The target was a DUF6398 domain-containing protein from Pseudomonadota.

Target sequence: MKPTVRGERVPAAMQDRYDEIIALTDAFCAQHLTDEYRDLCRRLVATLCRKRPSPLVTGPARSWACGVAYAIGRVNFLFDKSQKPHMRADALCQHFGLSAQTGSAAQDQF

Starting binder: RGALDEFLEFAKDPKGRRAFRRFDEQAEEIARERGGRDDKIAEVKEEAEAFADFVLKTFPKNGDKEDEEERERNLEIFKEIFLALVELVLDDQ

Backbone model:
Amino acid sequence: MKPTVRGERVPAAMQDRYDEIIALTDAFCAQHLTDEYRDLCRRLVATLCRKRPSPLVTGPARSWACGVAYAIGRVNFLFDKSQKPHMRADALCQHFGLSAQTGSAAQDQF
Amino acid sequence: RGALDEFLEFAKDPKGRRAFRRFDEQAEEIARERGGRDDKIAEVKEEAEAFADFVLKTFPKNGDKEDEEERERNLEIFKEIFLALVELVLDDQ
Repeated sequence: MKPTVRGERVPAAMQDRYDEIIALTDAFCAQHLTDEYRDLCRRLVATLCRKRPSPLVTGPARSWACGVAYAIGRVNFLFDKSQKPHMRADALCQHFGLSAQTGSAAQDQF
Repeated sequence: RGALDEFLEFAKDPKGRRAFRRFDEQAEEIARERGGRDDKIAEVKEEAEAFADFVLKTFPKNGDKEDEEERERNLEIFKEIFLALVELVLDDQ
């Protein structure tokens, strides 16, 4: 187990949920981004775990992972075409299985 | 006019209003508790609007009741993430 960074500490009751969500953001960042993005995502998930009450206890892990990756990407200008790295926001959502809805049945496939 | 107000008008649904009620107030409260000055609070509110705009585009209303329940859950999830992001950014200076 890697040493715990101060900003990644979570209450013991939240450790399993934290691990579940960061498994998704870790994999995404390793595949598409950088270790810096990974660490930022981990810190944001830990911040959510430390809330009282923590909102992380409910909801699909992939929705949480997608939102976390999006939030970190936004503040680091990931979605700006002039940046390196760069990735489209819709591609990020597609990675986590959260694609934009069109409201048309003819459009529920990609 | 904030993205929260636009979302509530678009949804026209008490659940939408409840999910995003006080979003600007919550972000502002966090920024003040972390010692934010007026210019930092204005930046936080601007980012809240951009984040809400993305969320509304990512999860558009489509009229299917099961999709609307999932949509409301995801809207709440993304709201909580943004509020935590405000905390993280202000602490990490």

All structures and outcomes described here were predicted by computation, not measured in experiments.

Step 1 made p.Ile77Phe + p.Leu88Met in the binder's fourth helix. Ile77 lay against target Ser63 and Trp64, and Leu88 against target Arg43 and Leu44. The sequence containing both was predicted to bind more loosely, so the starting design remained the current lead. Met88 kept the same partners, while Phe77 kept target Trp64 but exchanged Ser63 for Gly59 and Pro60. Binder Asn74 lost its hydrogen bond to target Ser63, although binder Glu80 gained a salt bridge to target Lys51. The bulkier ring may have fitted poorly, but neither mutation was tested alone.

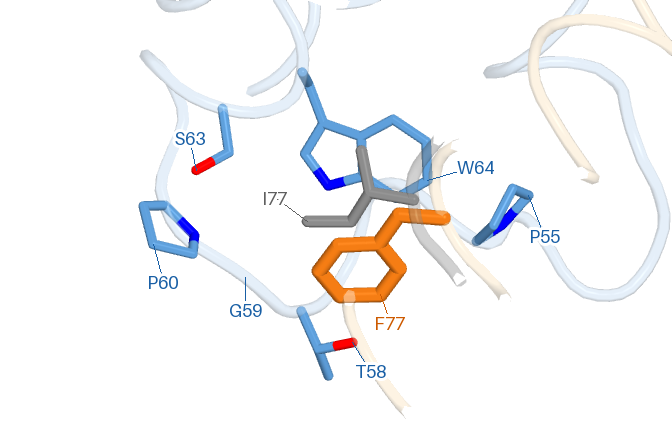
Mutation p.Ile77Phe, old side chain gray and new one orange, with target residues including Pro60, Ser63 and Trp64 in blue. Dashes in these pictures mark polar contacts in a single prediction; the discussion ignores those that don't recur across predictions.

Step 2 tried p.Leu88Ile, again changing the leucine beside target Arg43 and Leu44. Against the current lead, it was predicted to leave binding about unchanged and was not kept. Ile88 retained both partners and added target Thr47, suggesting that this site accepted either branching pattern.

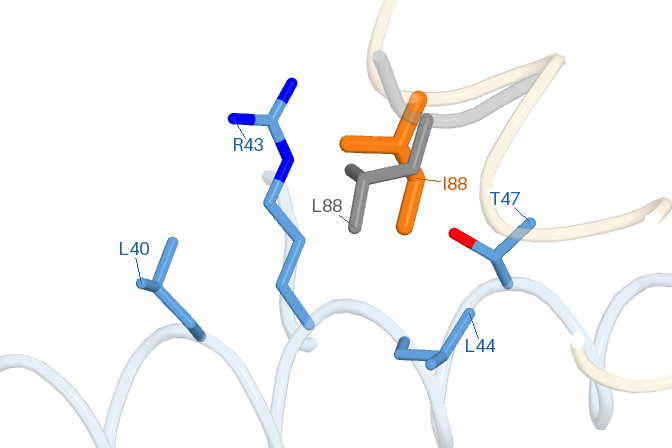
Mutation p.Leu88Ile beside target Arg43, Leu44 and Thr47.

Step 3 combined p.Glu47Trp + p.Ile77Phe. Glu47, in the binder's third helix, formed a salt bridge with target Arg74, while Ile77 touched target Ser63 and Trp64. The variant bound worse in the model and was dropped. Trp47 met target Val75 instead of pairing with the arginine, and Phe77 touched only target Trp64. Either the lost charge pair or the reduced packing could have been responsible.

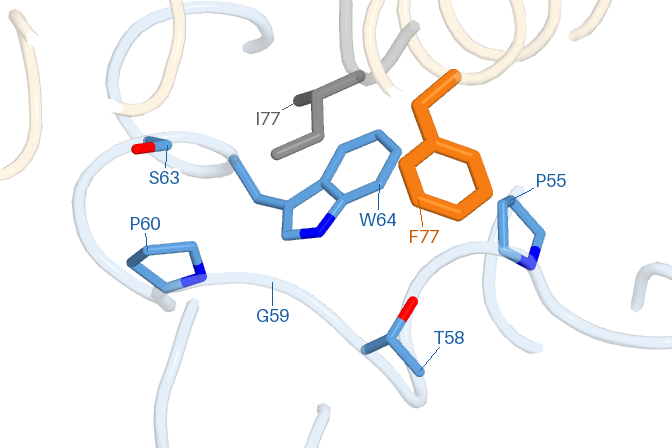
Mutation p.Ile77Phe near target Pro55, Ser63 and Trp64.

Step 4 introduced p.Lys79Tyr at a fourth-helix position with no lasting target contact. The sequence containing it bound with about the same predicted tightness and was set aside. The tyrosine found no partner either, so its aromatic surface probably had nothing to contribute.

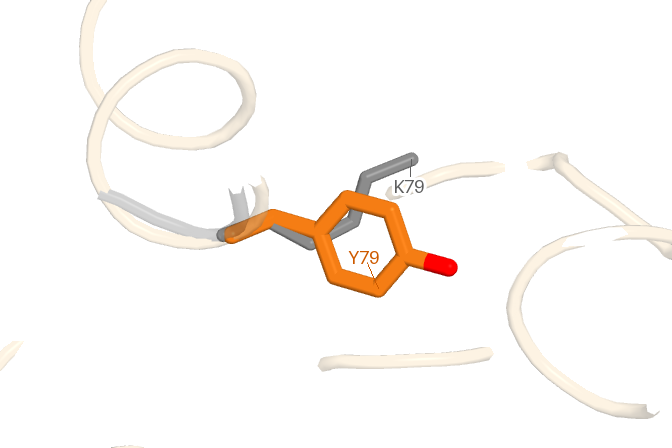
Mutation p.Lys79Tyr, with no target residue near enough to draw.

Step 5 made p.Asp67Val + p.Phe78Arg in the fourth helix. Binder Asp67 had no regular target partner, whereas Phe78 rested on target Cys66 and Gly67. Compared with the current lead, the pair was predicted to give a poorer binder and was rejected. Val67 remained uninvolved, and Arg78 kept only target Gly67. A helical glycine exposes backbone that a flat ring can cover, and a flexible, charged arginine plausibly did this less well, though its effect was not isolated.

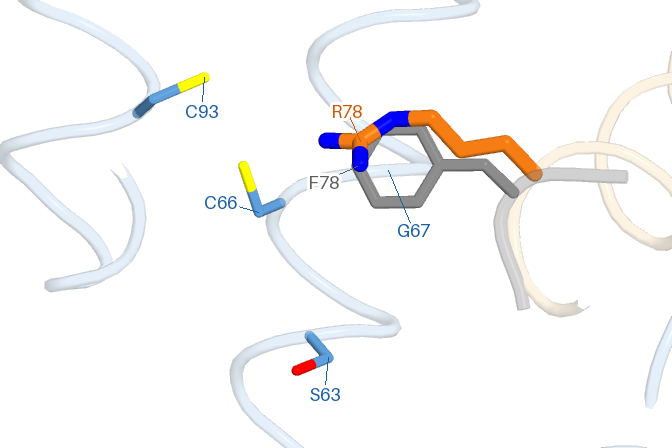
Mutation p.Phe78Arg beside target Cys66 and Gly67.

Step 6 tested p.Thr58Val in the third helix, where the threonine only grazed target Cys93 and the loop from Leu98 to Gln101. The variant was predicted to bind about as well and was not adopted. Val58 brushed target Cys93 and Thr102, and binder Leu85 gained contact with target Leu44. Valine replaces threonine's hydroxyl with a methyl group, and in this arrangement the hydroxyl apparently did little.

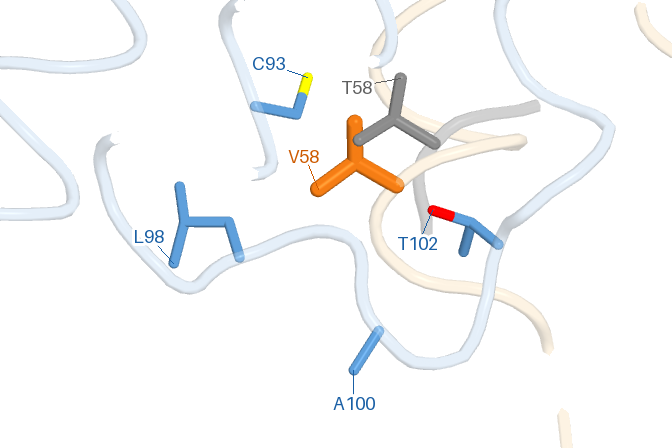
Mutation p.Thr58Val near target Cys93, Leu98, Ala100 and Thr102.

Step 7 brought p.Glu87Ser to a fourth-helix glutamate that formed a salt bridge with target Lys51. The resulting sequence bound with essentially unchanged tightness in the model, and the current lead stood. Ser87 made no consistent contact, but binder Glu80 now paired with target Lys51. That second acidic side chain may have compensated for the first.

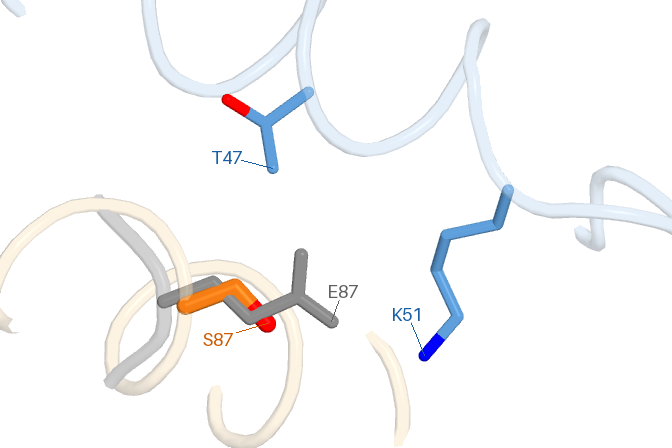
Mutation p.Glu87Ser with target Thr47 and Lys51.

Step 8 used p.Glu47Lys to reverse the charge of the binder residue paired with target Arg74. Against the current lead, this was expected to make a poorer binder, and it was discarded. Lys47 had no stable partner, and the binder shifted on the target. Binder Leu4, Phe7 and Phe20 now reached target Cys66, Tyr70 and Arg74, respectively. Meanwhile binder Phe54 left target Tyr70 and Cys93, and binder Asn74 lost its hydrogen bond to target Ser63. Replacing attraction to the arginine with repulsion likely encouraged the move.

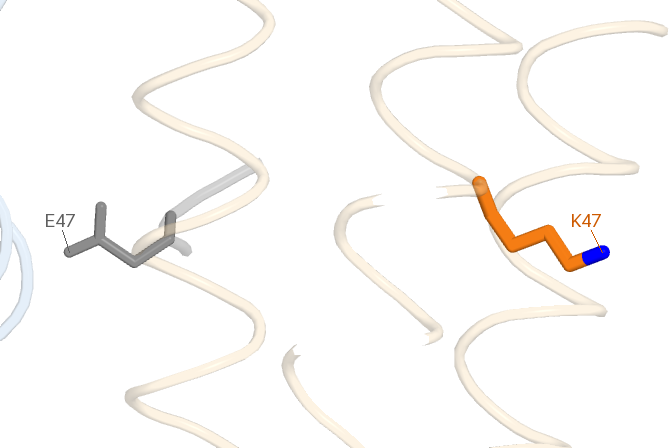
Mutation p.Glu47Lys, with the old binder overlaid on the new pose and no target residue near enough to draw.

Step 9 joined p.Glu80His + p.Leu88Gln in the fourth helix. Glu80 lay against target Pro55 and Trp64, and Leu88 against target Arg43 and Leu44. The variant was computed to bind about as well and was not retained. Both new residues kept those partners, and Gln88 added packing and a hydrogen bond with target Thr47. The preserved packing may explain the tie, although opposing effects could also have cancelled.

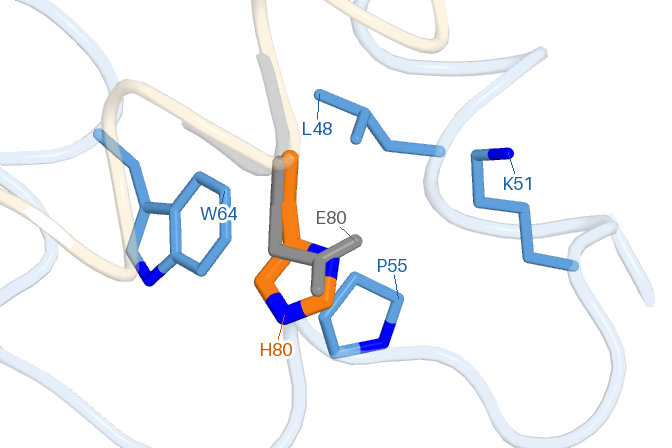
Mutation p.Glu80His beside target Lys51, Pro55 and Trp64.

Step 10 paired p.Phe78Leu + p.Asp92Glu in the same helix. Phe78 covered target Cys66 and Gly67, and Asp92 formed a salt bridge with target Arg43. The sequence containing both was predicted to bind more loosely and was dropped. Glu92 kept the bridge and packed against that arginine, but Leu78 had no dependable contact. Binder Phe54 lost target Tyr70, and binder Asn74 and Ile77 lost their interactions with target Ser63. Together with step 5, this suggested, without proving, a need for the ring at position 78.

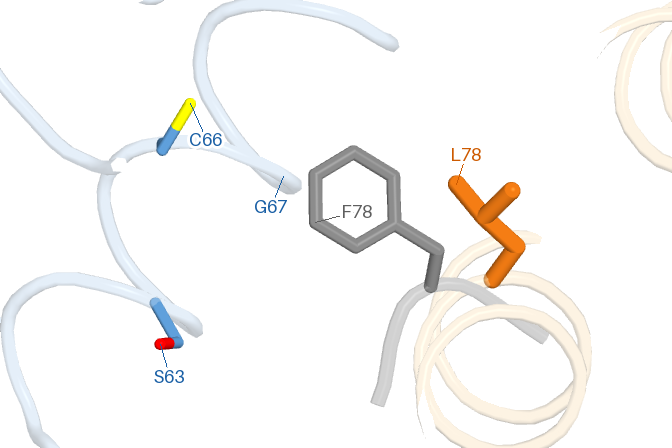
Mutation p.Phe78Leu near target Ser63, Cys66 and Gly67.

Step 11 made p.Lys57Arg at a third-helix position without a persistent target contact. Relative to the current lead, it left predicted binding much the same and was not kept. Arg57 also went unpartnered, so exchanging one positive side chain for another presumably mattered little.

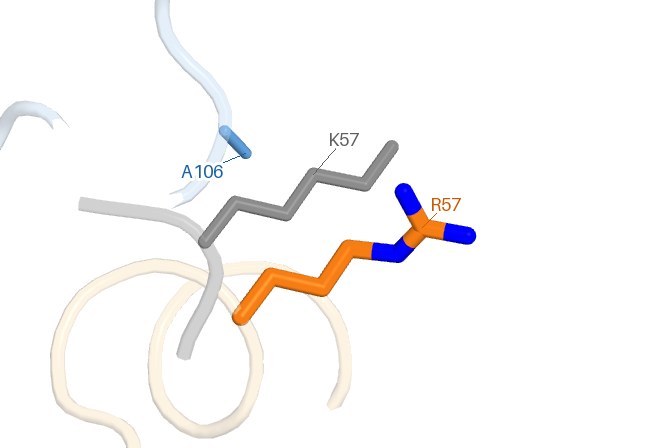
Mutation p.Lys57Arg with target Ala106.

Step 12 tried p.Ala50Tyr + p.Glu80Asp. Ala50, in the third helix, lightly touched target Tyr70 and Arg74, while Glu80 rested on target Pro55 and Trp64. The variant bound about as well in the model and was passed over. Asp80 kept both partners, binder Tyr50 and Glu47 packed against target Arg74, and binder Phe82 reached target Ala71. The contacts did not explain why this extra packing brought no clear gain.

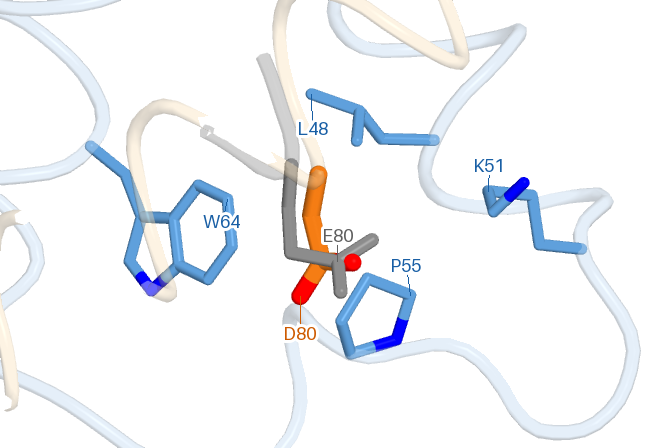
Mutation p.Glu80Asp beside target Lys51, Pro55 and Trp64.

Step 13 combined p.Glu46Arg + p.Ile81Val. Glu46, in the third helix, had no lasting target contact, while Ile81, in the fourth, sat against target Trp64, Gly67 and Val68. The sequence containing both was predicted to bind more tightly and became the current lead. Arg46 remained unpartnered and Val81 kept the same neighbours, so the contacts offered no clear explanation. The smaller valine may have let the helices settle together, or the charge reversal may have acted indirectly, but neither could be credited alone.

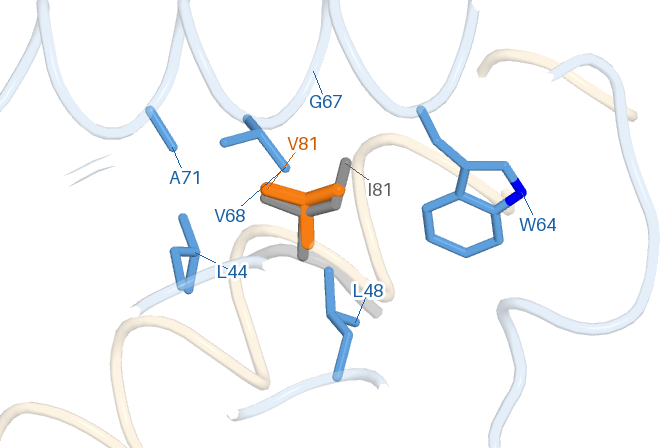
Mutation p.Ile81Val among target Leu44, Trp64, Gly67 and Val68.

Step 14 introduced p.Phe51Tyr in the third helix, where the phenylalanine lay against target Tyr70 and Ala71. Against the current lead, it was predicted to give a far better binder and was carried forward with the mutations of step 13. Tyr51 kept both partners and added target Arg74. Binder Phe54 left target Cys93, gained target Arg74 and Phe79, and formed a backbone hydrogen bond with target Tyr70. A ring with a polar tip probably suited the neighbouring arginine and helped this helix seat more closely.

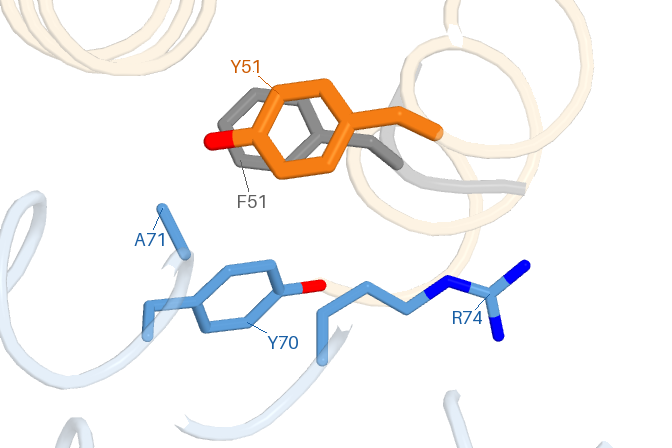
Mutation p.Phe51Tyr beside target Tyr70, Ala71 and Arg74.

Step 15 made p.Phe78Tyr + p.Val89Ile in the fourth helix. Phe78 now touched target Cys66, Gly67, Tyr70 and Leu98, while Val89 had no regular partner. The variant was predicted to bind far worse and was rejected. Tyr78 hydrogen-bonded to the backbone of target Gly67 but lost Tyr70 and Leu98, and Ile89 only skimmed target Val75. The binder shifted: its Tyr51 and Phe54 left target Arg74, and Phe54 lost its backbone hydrogen bond and returned to target Cys93. Accommodating a hydroxyl in a largely nonpolar site may have forced the shift, although the second mutation could have contributed.

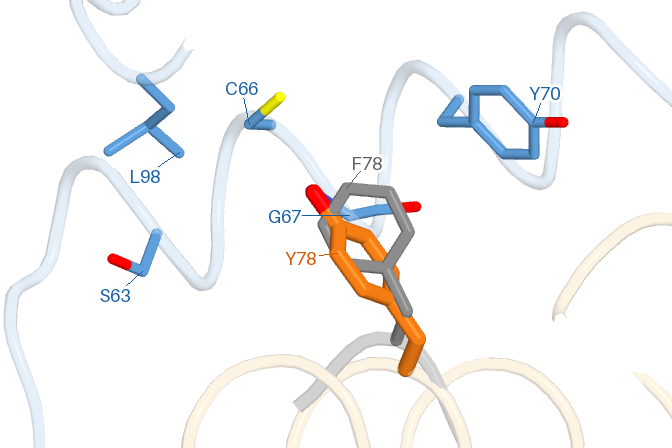
Mutation p.Phe78Tyr among target Cys66, Gly67, Tyr70 and Leu98.

Step 16 tested p.Thr58Val + p.Arg73Gln. In the current lead, Thr58 both packed against and hydrogen-bonded to target Tyr70, while Arg73, in the fourth helix, lacked a stable contact. The sequence containing the pair bound more loosely in the model and was discarded. Val58 merely brushed target Cys93, and Gln73 met target Pro60. Binder Phe54 lost its backbone hydrogen bond and its packing against target Arg74 and Phe79. Removal of the threonine hydroxyl was a plausible cause, which this pair alone could not establish.

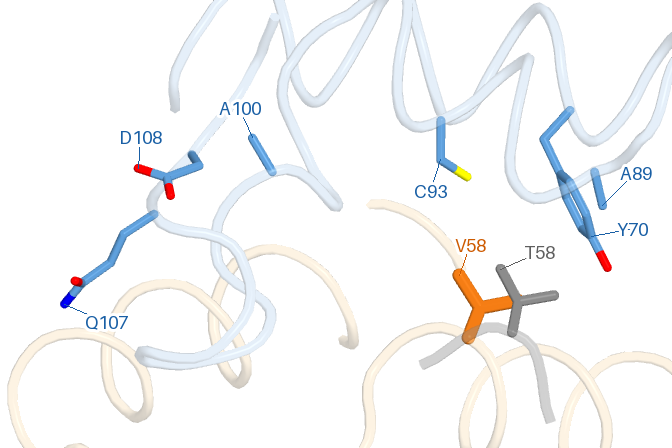
Mutation p.Thr58Val near target Tyr70, Ala89 and Cys93.

Step 17 applied p.Thr58Val by itself, changing only the threonine bonded to target Tyr70. Against the current lead, it was predicted to give a far poorer binder and was not kept. Val58 still touched that tyrosine but could not hydrogen-bond to it, and binder Phe54 lost the same interactions as in step 16. The identical mutation had been neutral in step 6, so the hydroxyl seemed to matter only once the interface had given it a partner.

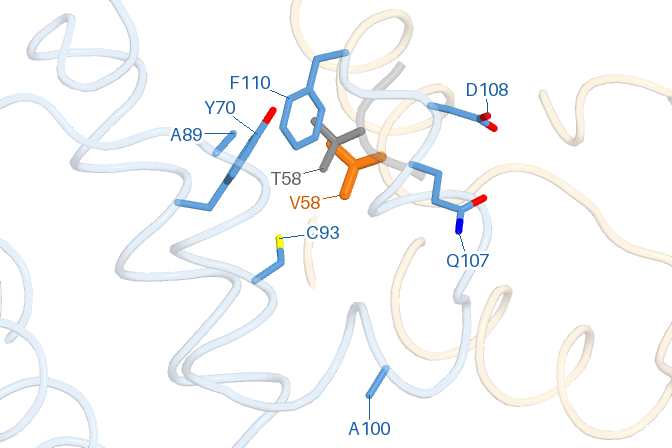
Mutation p.Thr58Val near target Tyr70, Cys93 and Phe110.

Step 18 tried p.Glu80His alone, at the glutamate lying against target Pro55 and Trp64. The variant was predicted to bind far worse, and the current lead stood. His80 kept both neighbours, yet binder Tyr51 and Phe54 lost target Arg74, and Phe54 lost its backbone hydrogen bond to target Tyr70. The local contacts did not explain these distant losses. Histidine had been tolerated in step 9, in an earlier design and alongside another mutation, so the newer arrangement may have been more sensitive to it.

The best design overall came from step 14 and carried p.Glu46Arg + p.Phe51Tyr + p.Ile81Val. It was predicted to bind far better than the starting binder, with a confidently modelled interface.

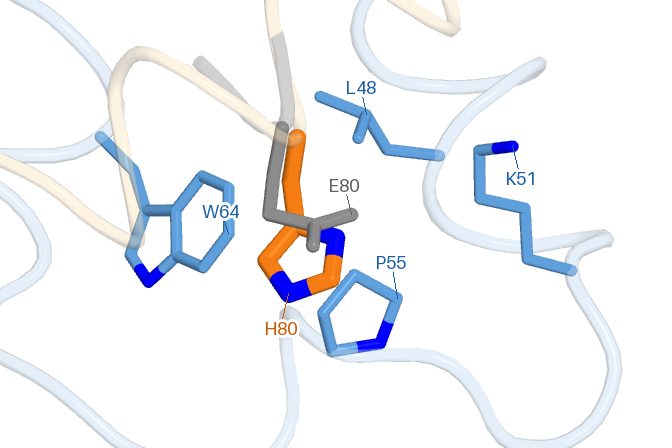
Mutation p.Glu80His among target Leu48, Lys51, Pro55 and Trp64.

Final binder: RGALDEFLEFAKDPKGRRAFRRFDEQAEEIARERGGRDDKIAEVKREAEAYADFVLKTFPKNGDKEDEEERERNLEIFKEVFLALVELVLDDQ

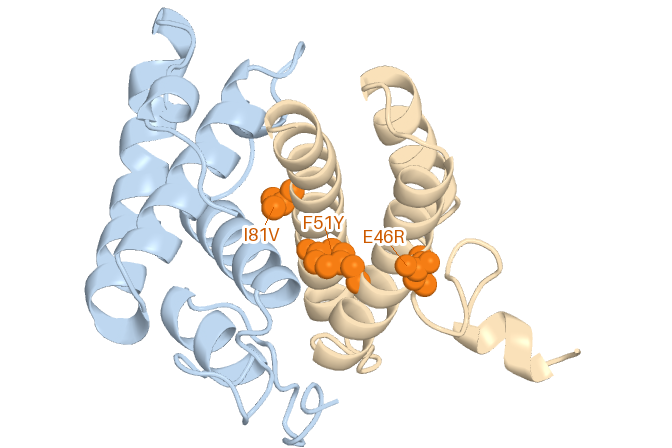
The whole final complex, target pale blue and binder pale orange, with side chains that differ from the start as orange spheres.

Taken together, the predictions favored a binder whose third helix engaged target Tyr70 and Arg74 through aromatic rings and well-placed polar groups. Tyrosine at binder position 51 gave the clearest gain, with Phe54 supplying packing and a backbone hydrogen bond, and Thr58 supplying a hydroxyl for target Tyr70. Glutamate was preferred at binder position 47 in the starting design, although its salt bridge was not among the final contacts.

Along the fourth helix, the predictions favored phenylalanine at position 78, over target Cys66 and Gly67, and aliphatic side chains at 77, 81, 84, 85 and 88, along the surface that included target Leu44, Leu48, Trp64 and Ala71. Around this core, binder Asn74 bonded to target Ser63, binder Glu80 lay against target Pro55 and Trp64, and binder Glu87 and Asp92 paired with target Lys51 and Arg43. Binder positions 87 and 88 tolerated some change in the starting design, and single mutations away from the interface brought no gain.

The predictions argued against lysine at binder position 47 and, in the best design, against valine at 58 or histidine at 80. Phenylalanine at 77, tryptophan at 47 and every replacement tried for Phe78 also appeared unfavorable, though these were tested only in pairs. Extra contacts did not reliably improve predicted binding, and a mutation tolerated in one design could be costly in the next.